The target is a blue (type 1) copper domain-containing protein from an Actinomycetes bacterium, possibly just one domain of it. The binding site is made of loops, which present G42 and L43, the stretch S67, M68 and R69, and the run I112, P113, G114 and H115.

Target sequence: MKKQILTTSIAALFLASCGGSGTSAPTVTLPANATVITAVSGLRLDAKAYGPVPAGDVLLGYTNADSMRHTLIISKDDVKVPNFKLVVAQKGSTDSATVNLEKGVYTVLCDIPGHGNMNATLTVE

Starting design, a 93-residue helical minibinder: QLSFRELFERFAEEALDEFLAEMRGRLSYSRETYRDMLNTYRSVVEQALEEGGRPISLEEIIERAGMAPEHQEDFRTLIRYFRRRVRRYRRQQ

Folding the sequences together gives this model.
């Protein structure tokens, strides 16, 4: 069964298929040049510090290795960076976006209530 | 004799529905956010059970979740609705 086919073996054959439910699936791959942050079990990010990354347009990727929904926002000095939020709804989900950041040390964090320990620094220089 | 996970899977959405119905007009967050709070509760309890299974108090749950003060009343209330739903089930066995 292969329309753009679905669920089978993958190597070369992943090229054409979409599967039985008939809906477009989101891609699970992140851009190769993204700074990747991963939500992991235990209500944590996979590191406590990310970067350094060059100031300007920063491409962040977010992936979910946990079963719960997680978000990612950025703050500096308790001020949220506007117009940026990533969401990974379930295990294996990914999201990415570019955000313009000046030089500085930021906090990246999940903003779901009760996930306050899901934070890390992002150094932009 | 359902495990905590089985009780949660069976009754969490019902408890959420009851909470949303009774708190209508006073809700600060979306249904999705309240579900996230219940799932945080599940995660904390399951982790405590893996650590040795001693009973964990509501205050310990709030502390381990890192629940900010402004969310704590809704979090406690959601947990009470879930626990009430479980108690109702147990009385009917």
């Amino acid at each position: 069964m292969k329309k753009q086919i679905l669920t089978t073996s993958i190597a070369a054959l992943f090229l054409a298929s979409c599967g039985g439910s008939g809906t477009s699936a989101p891609t699970v791959t992140l851009p190769a040049n993204a700074t990747v942050i991963t939500a992991v079990s235990g209500l944590r990010l996979d590191a406590k510090a990310y970067g350094p990354v060059p100031a300007g347009d920063v491409l962040l990727g977010y992936t979910n290795a946990d079963s719960m929904r997680h978000t990612l926002i950025i703050s500096k000095d308790d001020v949220k960076v506007p117009n940026f939020k990533l969401v990974v709804a379930q295990k294996g989900s990914t999201d990415s976006a570019t955000v313009n950041l000046e030089k500085g040390v930021y906090t990246v964090l999940c903003d779901i209530p009760g996930h306050g320990n899901m934070n890390a620094t992002l150094t932009v220089e | 004799q359902l495990s905590f996970r089985e009780l949660f899977e069976r009754f969490a959405e019902e408890a959420l529905d009851e909470f949303l119905a009774e708190m209508r007009g006073r809700l600060s967050y979306s249904r999705e956010t309240y579900r996230d709070m219940l799932n945080t509760y599940r995660s904390v309890v399951e982790q405590a059970l893996e650590e040795g299974g001693r009973p964990i108090s509501l205050e310990e749950i709030i502390e381990r979740a890192g629940m900010a003060p402004e969310h704590q009343e809704d979090f406690r209330t959601l947990i009470r609705y879930f626990r009430r739903r479980v108690r109702r089930y147990r009385r009917q066995q």

The binder meets the site mainly through helix 2. Its E32 and D36 form salt bridges with target R69, and D36 also rests against I112. Binder T33, M37, M67 and H71 gather around target P113, while T40 lies against G114 and hydrogen-bonds to H115. All structures and binding effects here come from computation, not measurement.

The first candidate makes M37→A and T40→V in helix 2, a pair predicted to be highly detrimental to binding. Alanine removes most of the side chain that covered target P113, and valine lacks the hydroxyl that threonine offered H115. The candidate has no reliable docked position, and we cannot divide the blame between the changes.

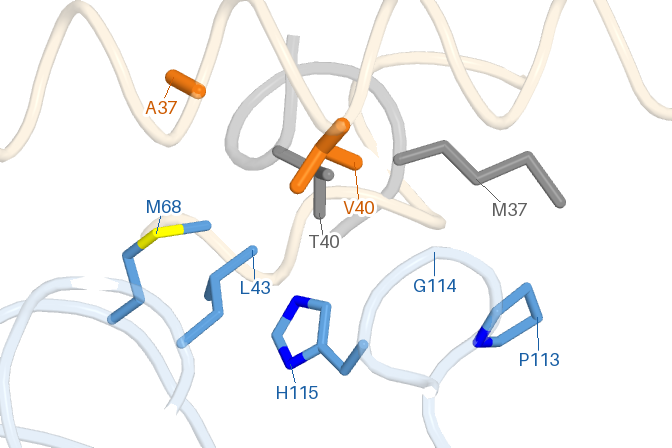
T40→V and M37→A near target P113, G114 and H115, with old side chains gray, new ones orange and target residues blue. In every panel, a dashed line is a polar contact in that particular model; only those that persist from model to model count as bonds in the text.

Scoring of D36→M with S43→P, also in helix 2, places the candidate far below the best design so far in predicted binding. No trustworthy complex emerges. Methionine cannot replace aspartate's salt bridge to target R69, and proline may strain the helix where serine grazed target M68.

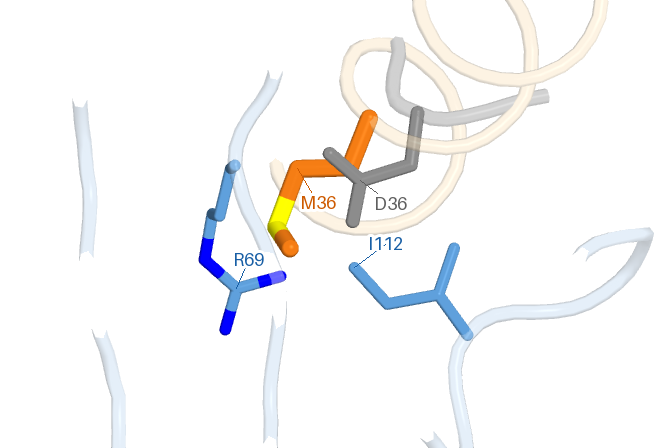
D36→M, laid onto the earlier pose, with target R69 and I112.

If you make A65→V in helix 3, predicted binding goes up sharply. Alanine only brushes target G114, H115 and G116, whereas valine settles against G114. Glycine leaves the backbone exposed, and a larger nonpolar side chain plausibly covers it better. We carry V65 forward.

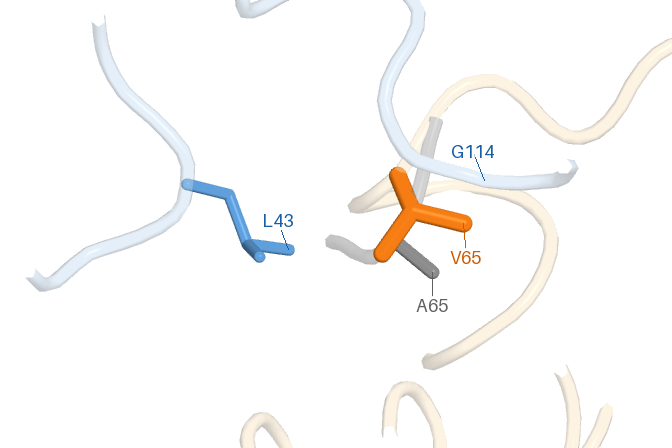
A65→V with target L43 and G114.

Where T33→S and H71→R are made, modelled affinity drops steeply, and the binder's placement becomes uncertain. Both original residues, in helices 2 and 4, touch target P113. Serine gives up a methyl group and arginine replaces a ring with a long charged chain, so either could spoil the fit around the proline.

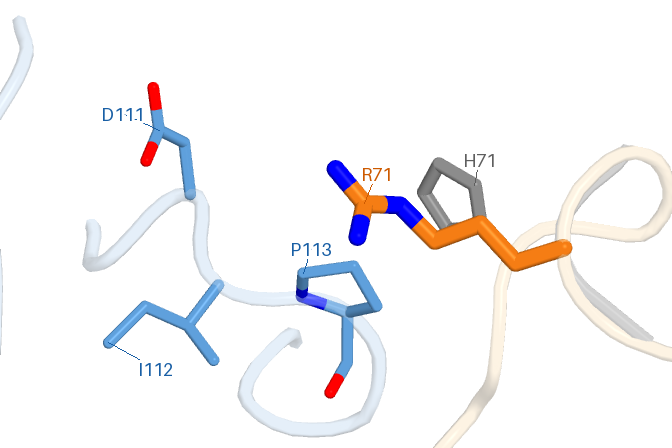
H71→R, laid onto the earlier pose, with target D111, I112 and P113.

Applied to helix 2, E32→Y with N39→L is predicted to be very harmful to binding. Tyrosine has no charge to pair with target R69, and leucine replaces an asparagine lying against M68. The lost salt bridge is a reasonable suspect, but there is no dependable pose to inspect.

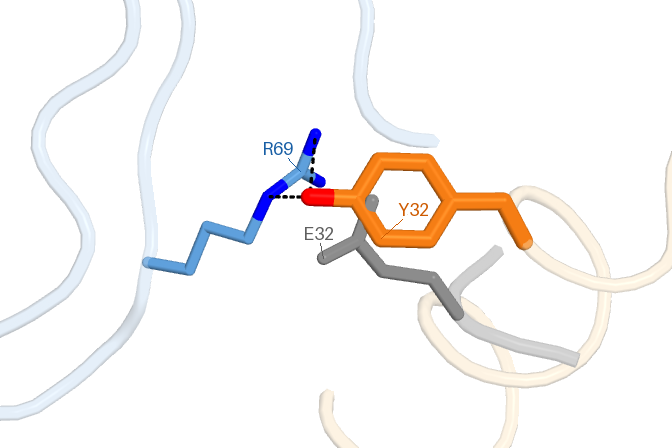
E32→Y with target R69.

A21→R in helix 1 and E50→R in helix 2 together place the candidate above the best design so far in computed binding. Neither position has a lasting contact with the target, before or after, so the contacts do not explain the gain. Both arginines are kept.

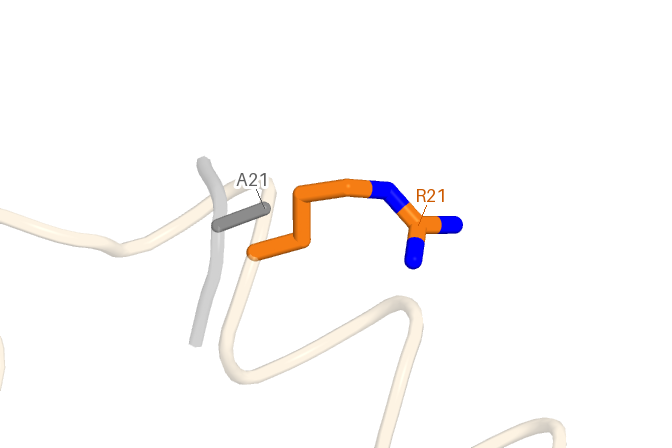
A21→R, with no target residue close enough to draw.

If you make E32→D and S43→P, expected binding goes down heavily. Proline still touches target M68, as serine did, but aspartate loses glutamate's hold on R69. It has the same charge on a chain one carbon shorter, which suggests a problem of reach, though proline may also contribute.

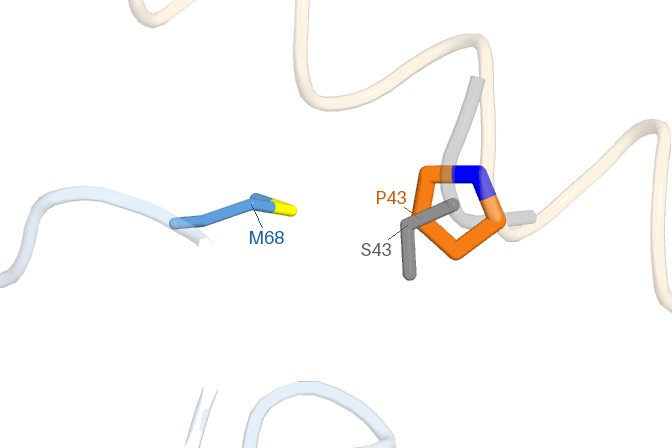
S43→P with target M68.

Where N39→E and V65→T are made, predicted affinity is roughly preserved. Glutamate lies more fully against target M68 than asparagine does. Threonine, shaped like valine but more polar, keeps the contact with G114 and loses one that valine now makes with target L43. The effects may be small or may cancel, and neither change is kept.

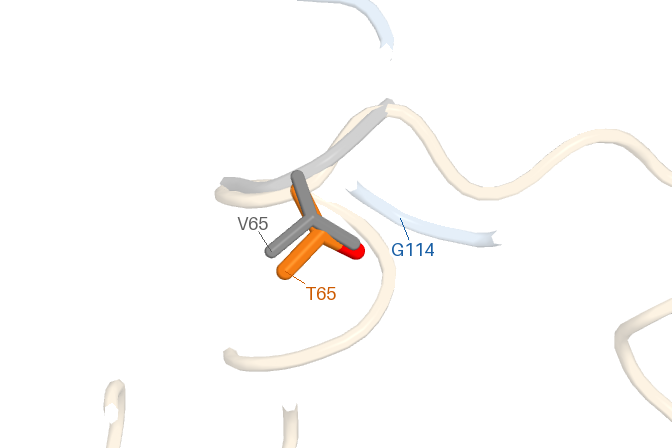
V65→T with target G114, the old binder laid onto the new pose.

The pair E32→D and M67→K is predicted to be strongly detrimental. Aspartate only skims target R69, without the salt bridge. In the binder's loop, lysine abandons methionine's contacts with P113 and G114, perhaps because a charged tip suits that surface poorly. Binder Y29 and F75 gain contact with P113, and D36 with R69, but this does not compensate.

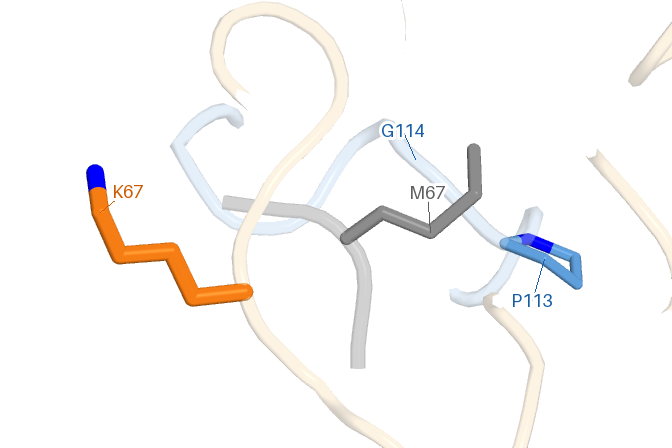
M67→K with target P113 and G114.

Scoring of N39→Y with R64→L puts predicted binding about level with the best design so far. Tyrosine leans on target M68, which asparagine hardly reached. In helix 3, a glancing contact with target N117 becomes a backbone hydrogen bond, and binder T40 gains packing against H115. Added contacts need not bring a gain, and these changes are dropped.

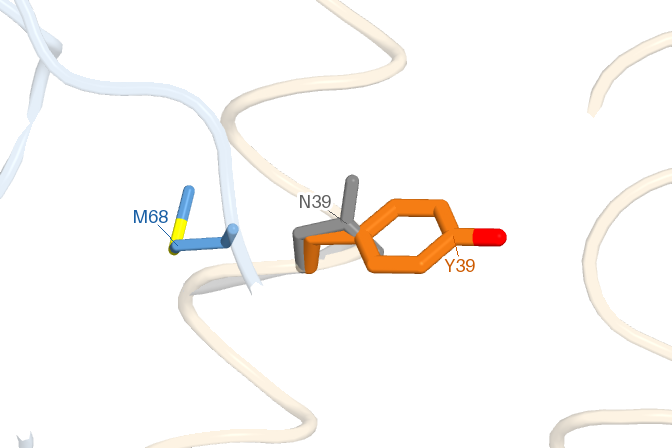
N39→Y with target M68, the old binder laid onto the new pose.

If you make E32→D alone, modelled binding goes down a long way. Both the salt bridge and the packing against target R69 disappear. This change is therefore enough to cause a large loss without the partners it had earlier. Position 32 apparently needs glutamate's length as well as its charge.

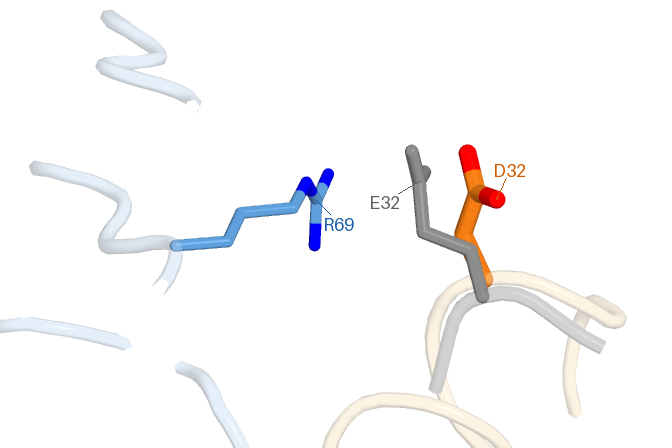
E32→D with target R69.

Where N39→D and S43→F are made, predicted affinity climbs. Aspartate closes in on target M68. Serine touched only M68, while phenylalanine spreads across target G42, L43 and M68. An aromatic ring suits this nonpolar patch and is a plausible source of the gain, although neither change is tested alone. Both are carried forward.

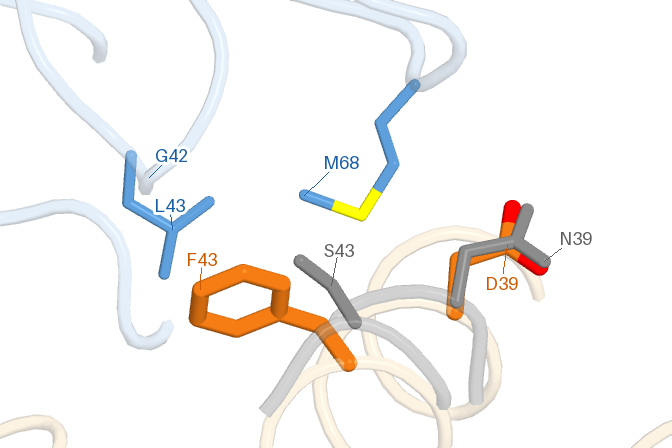
S43→F and N39→D with target G42, L43 and M68.

Applied to this binder, D36→N is predicted to be severely detrimental. Asparagine keeps the contact with target I112, lies against R69 and hydrogen-bonds to it, including to its backbone. What it lacks is the salt bridge. Since the two side chains are nearly the same size, we infer that the negative charge matters.

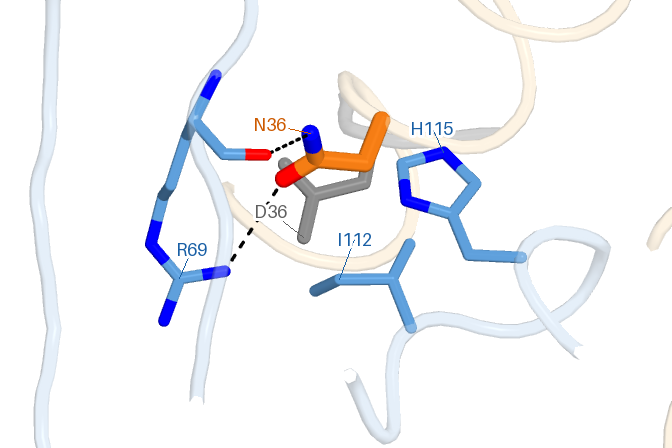
D36→N with target R69, I112 and H115.

R87→E in helix 4 leaves computed binding about level with the best design so far. Neither side chain engages the target consistently, which may be why reversing the charge matters so little. R87 stays.

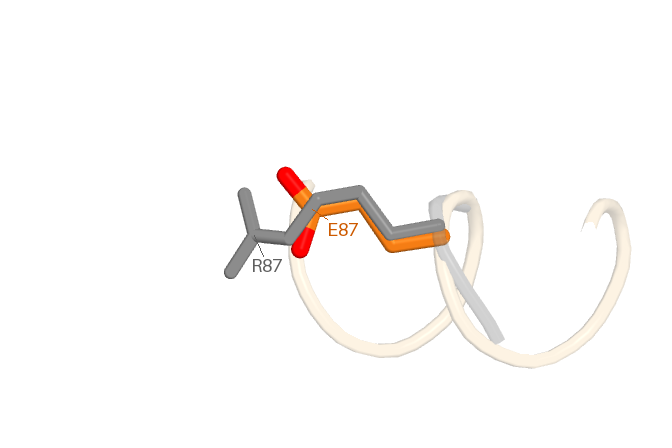
R87→E, with no target residue near enough to show.

If you make D36→S and R42→M in helix 2, predicted binding goes down. Serine still touches target I112 but cannot form a salt bridge with R69, and binder E32 loses its own bridge too. Methionine gives up arginine's faint contacts with target S67 and M68. The result fits a need for charge at 36, though the contacts do not explain why the loss is milder than with asparagine.

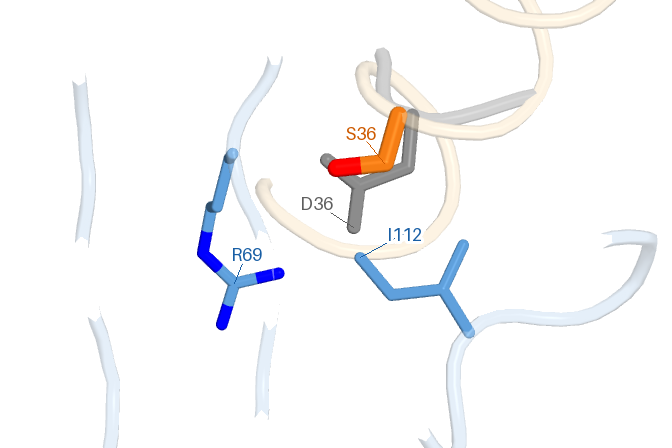
D36→S with target R69 and I112.

Where E32→A, D36→P and M67→W are made, expected affinity plunges, and no convincing docked arrangement remains. Both acidic partners of target R69 are gone, proline interrupts the hydrogen bonding of helix 2, and a bulky tryptophan replaces the methionine beside P113. Any of these could contribute.

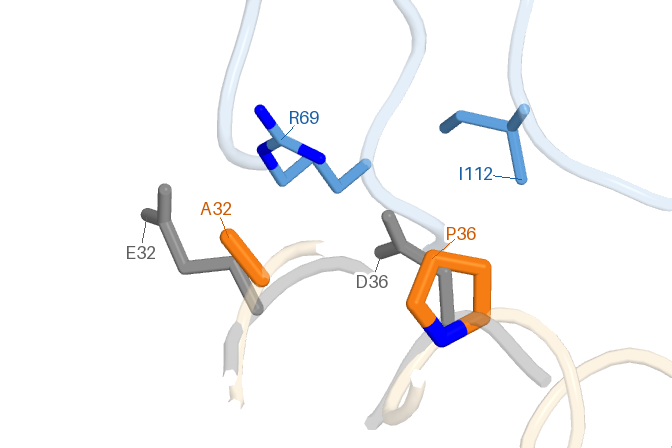
D36→P and E32→A, laid onto the earlier pose, with target R69 and I112.

Together, G25→D, T40→L and Q72→R are predicted to be beneficial for binding. Leucine trades threonine's hydrogen bond and packing with target H115 for nonpolar contact with G114, while binder M67 loses touch with P113. Positions 25, in a loop, and 72, in helix 4, make no stable target contact either way. No single change can be credited, but the hydrogen bond appears dispensable in this setting. All three are kept.

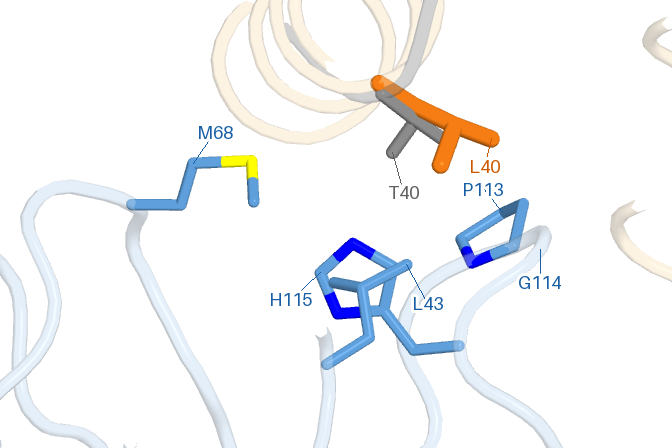
T40→L with target L43, M68, P113, G114 and H115.

Scoring of S28→R places predicted binding roughly level with the best design so far. This loop position holds no regular contact with the target as serine or as arginine, and S28 is retained.

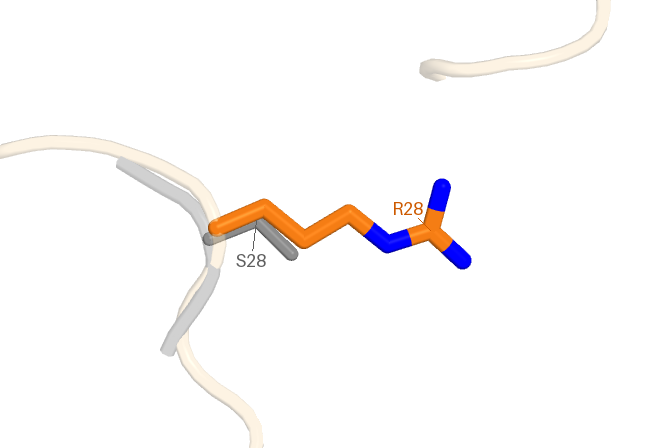
S28→R, with no target residue in drawing range.

The best design overall carries A21→R, G25→D, N39→D, T40→L, S43→F, E50→R, A65→V and Q72→R. It is predicted to bind far better than the start, with a confidently modelled interface.

Final sequence: QLSFRELFERFAEEALDEFLREMRDRLSYSRETYRDMLDLYRFVVEQALREGGRPISLEEIIERVGMAPEHREDFRTLIRYFRRRVRRYRRQQ

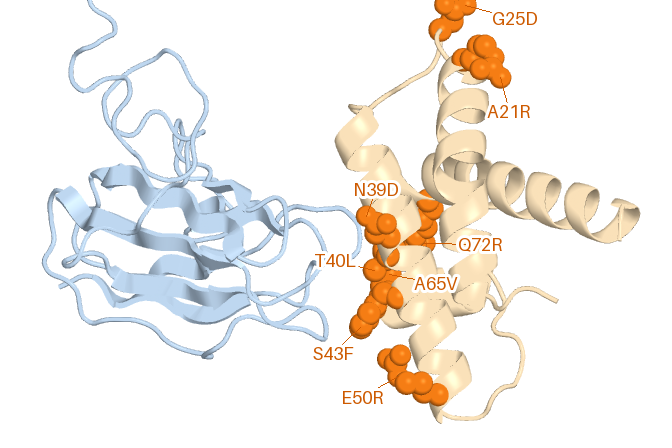
The whole final complex, with the target pale blue, the binder pale orange and side chains that differ from the start as orange spheres.

What the predictions favor most clearly is a pair of acidic side chains facing target R69: glutamate at binder position 32, for its reach, and aspartate at 36, which also rests on I112. Shortening the first or neutralizing the second is enough to cause a large predicted loss. Around target P113, they favor keeping binder T33, M37 and H71, along with M67 nearby, although these were only changed in combination.

Beside these contacts, the predictions favor nonpolar cover. Valine at binder position 65 against target G114 is the one gain traced to a single change. Leucine at 40 against G114 and phenylalanine at 43 over target G42, L43 and M68 each arrive as part of an improved candidate. Binder position 39, next to M68, ends as aspartate but seems tolerant of several side chains. The things to avoid are weakening either salt bridge and, more tentatively, trimming or charging the residues around P113 or putting proline into helix 2.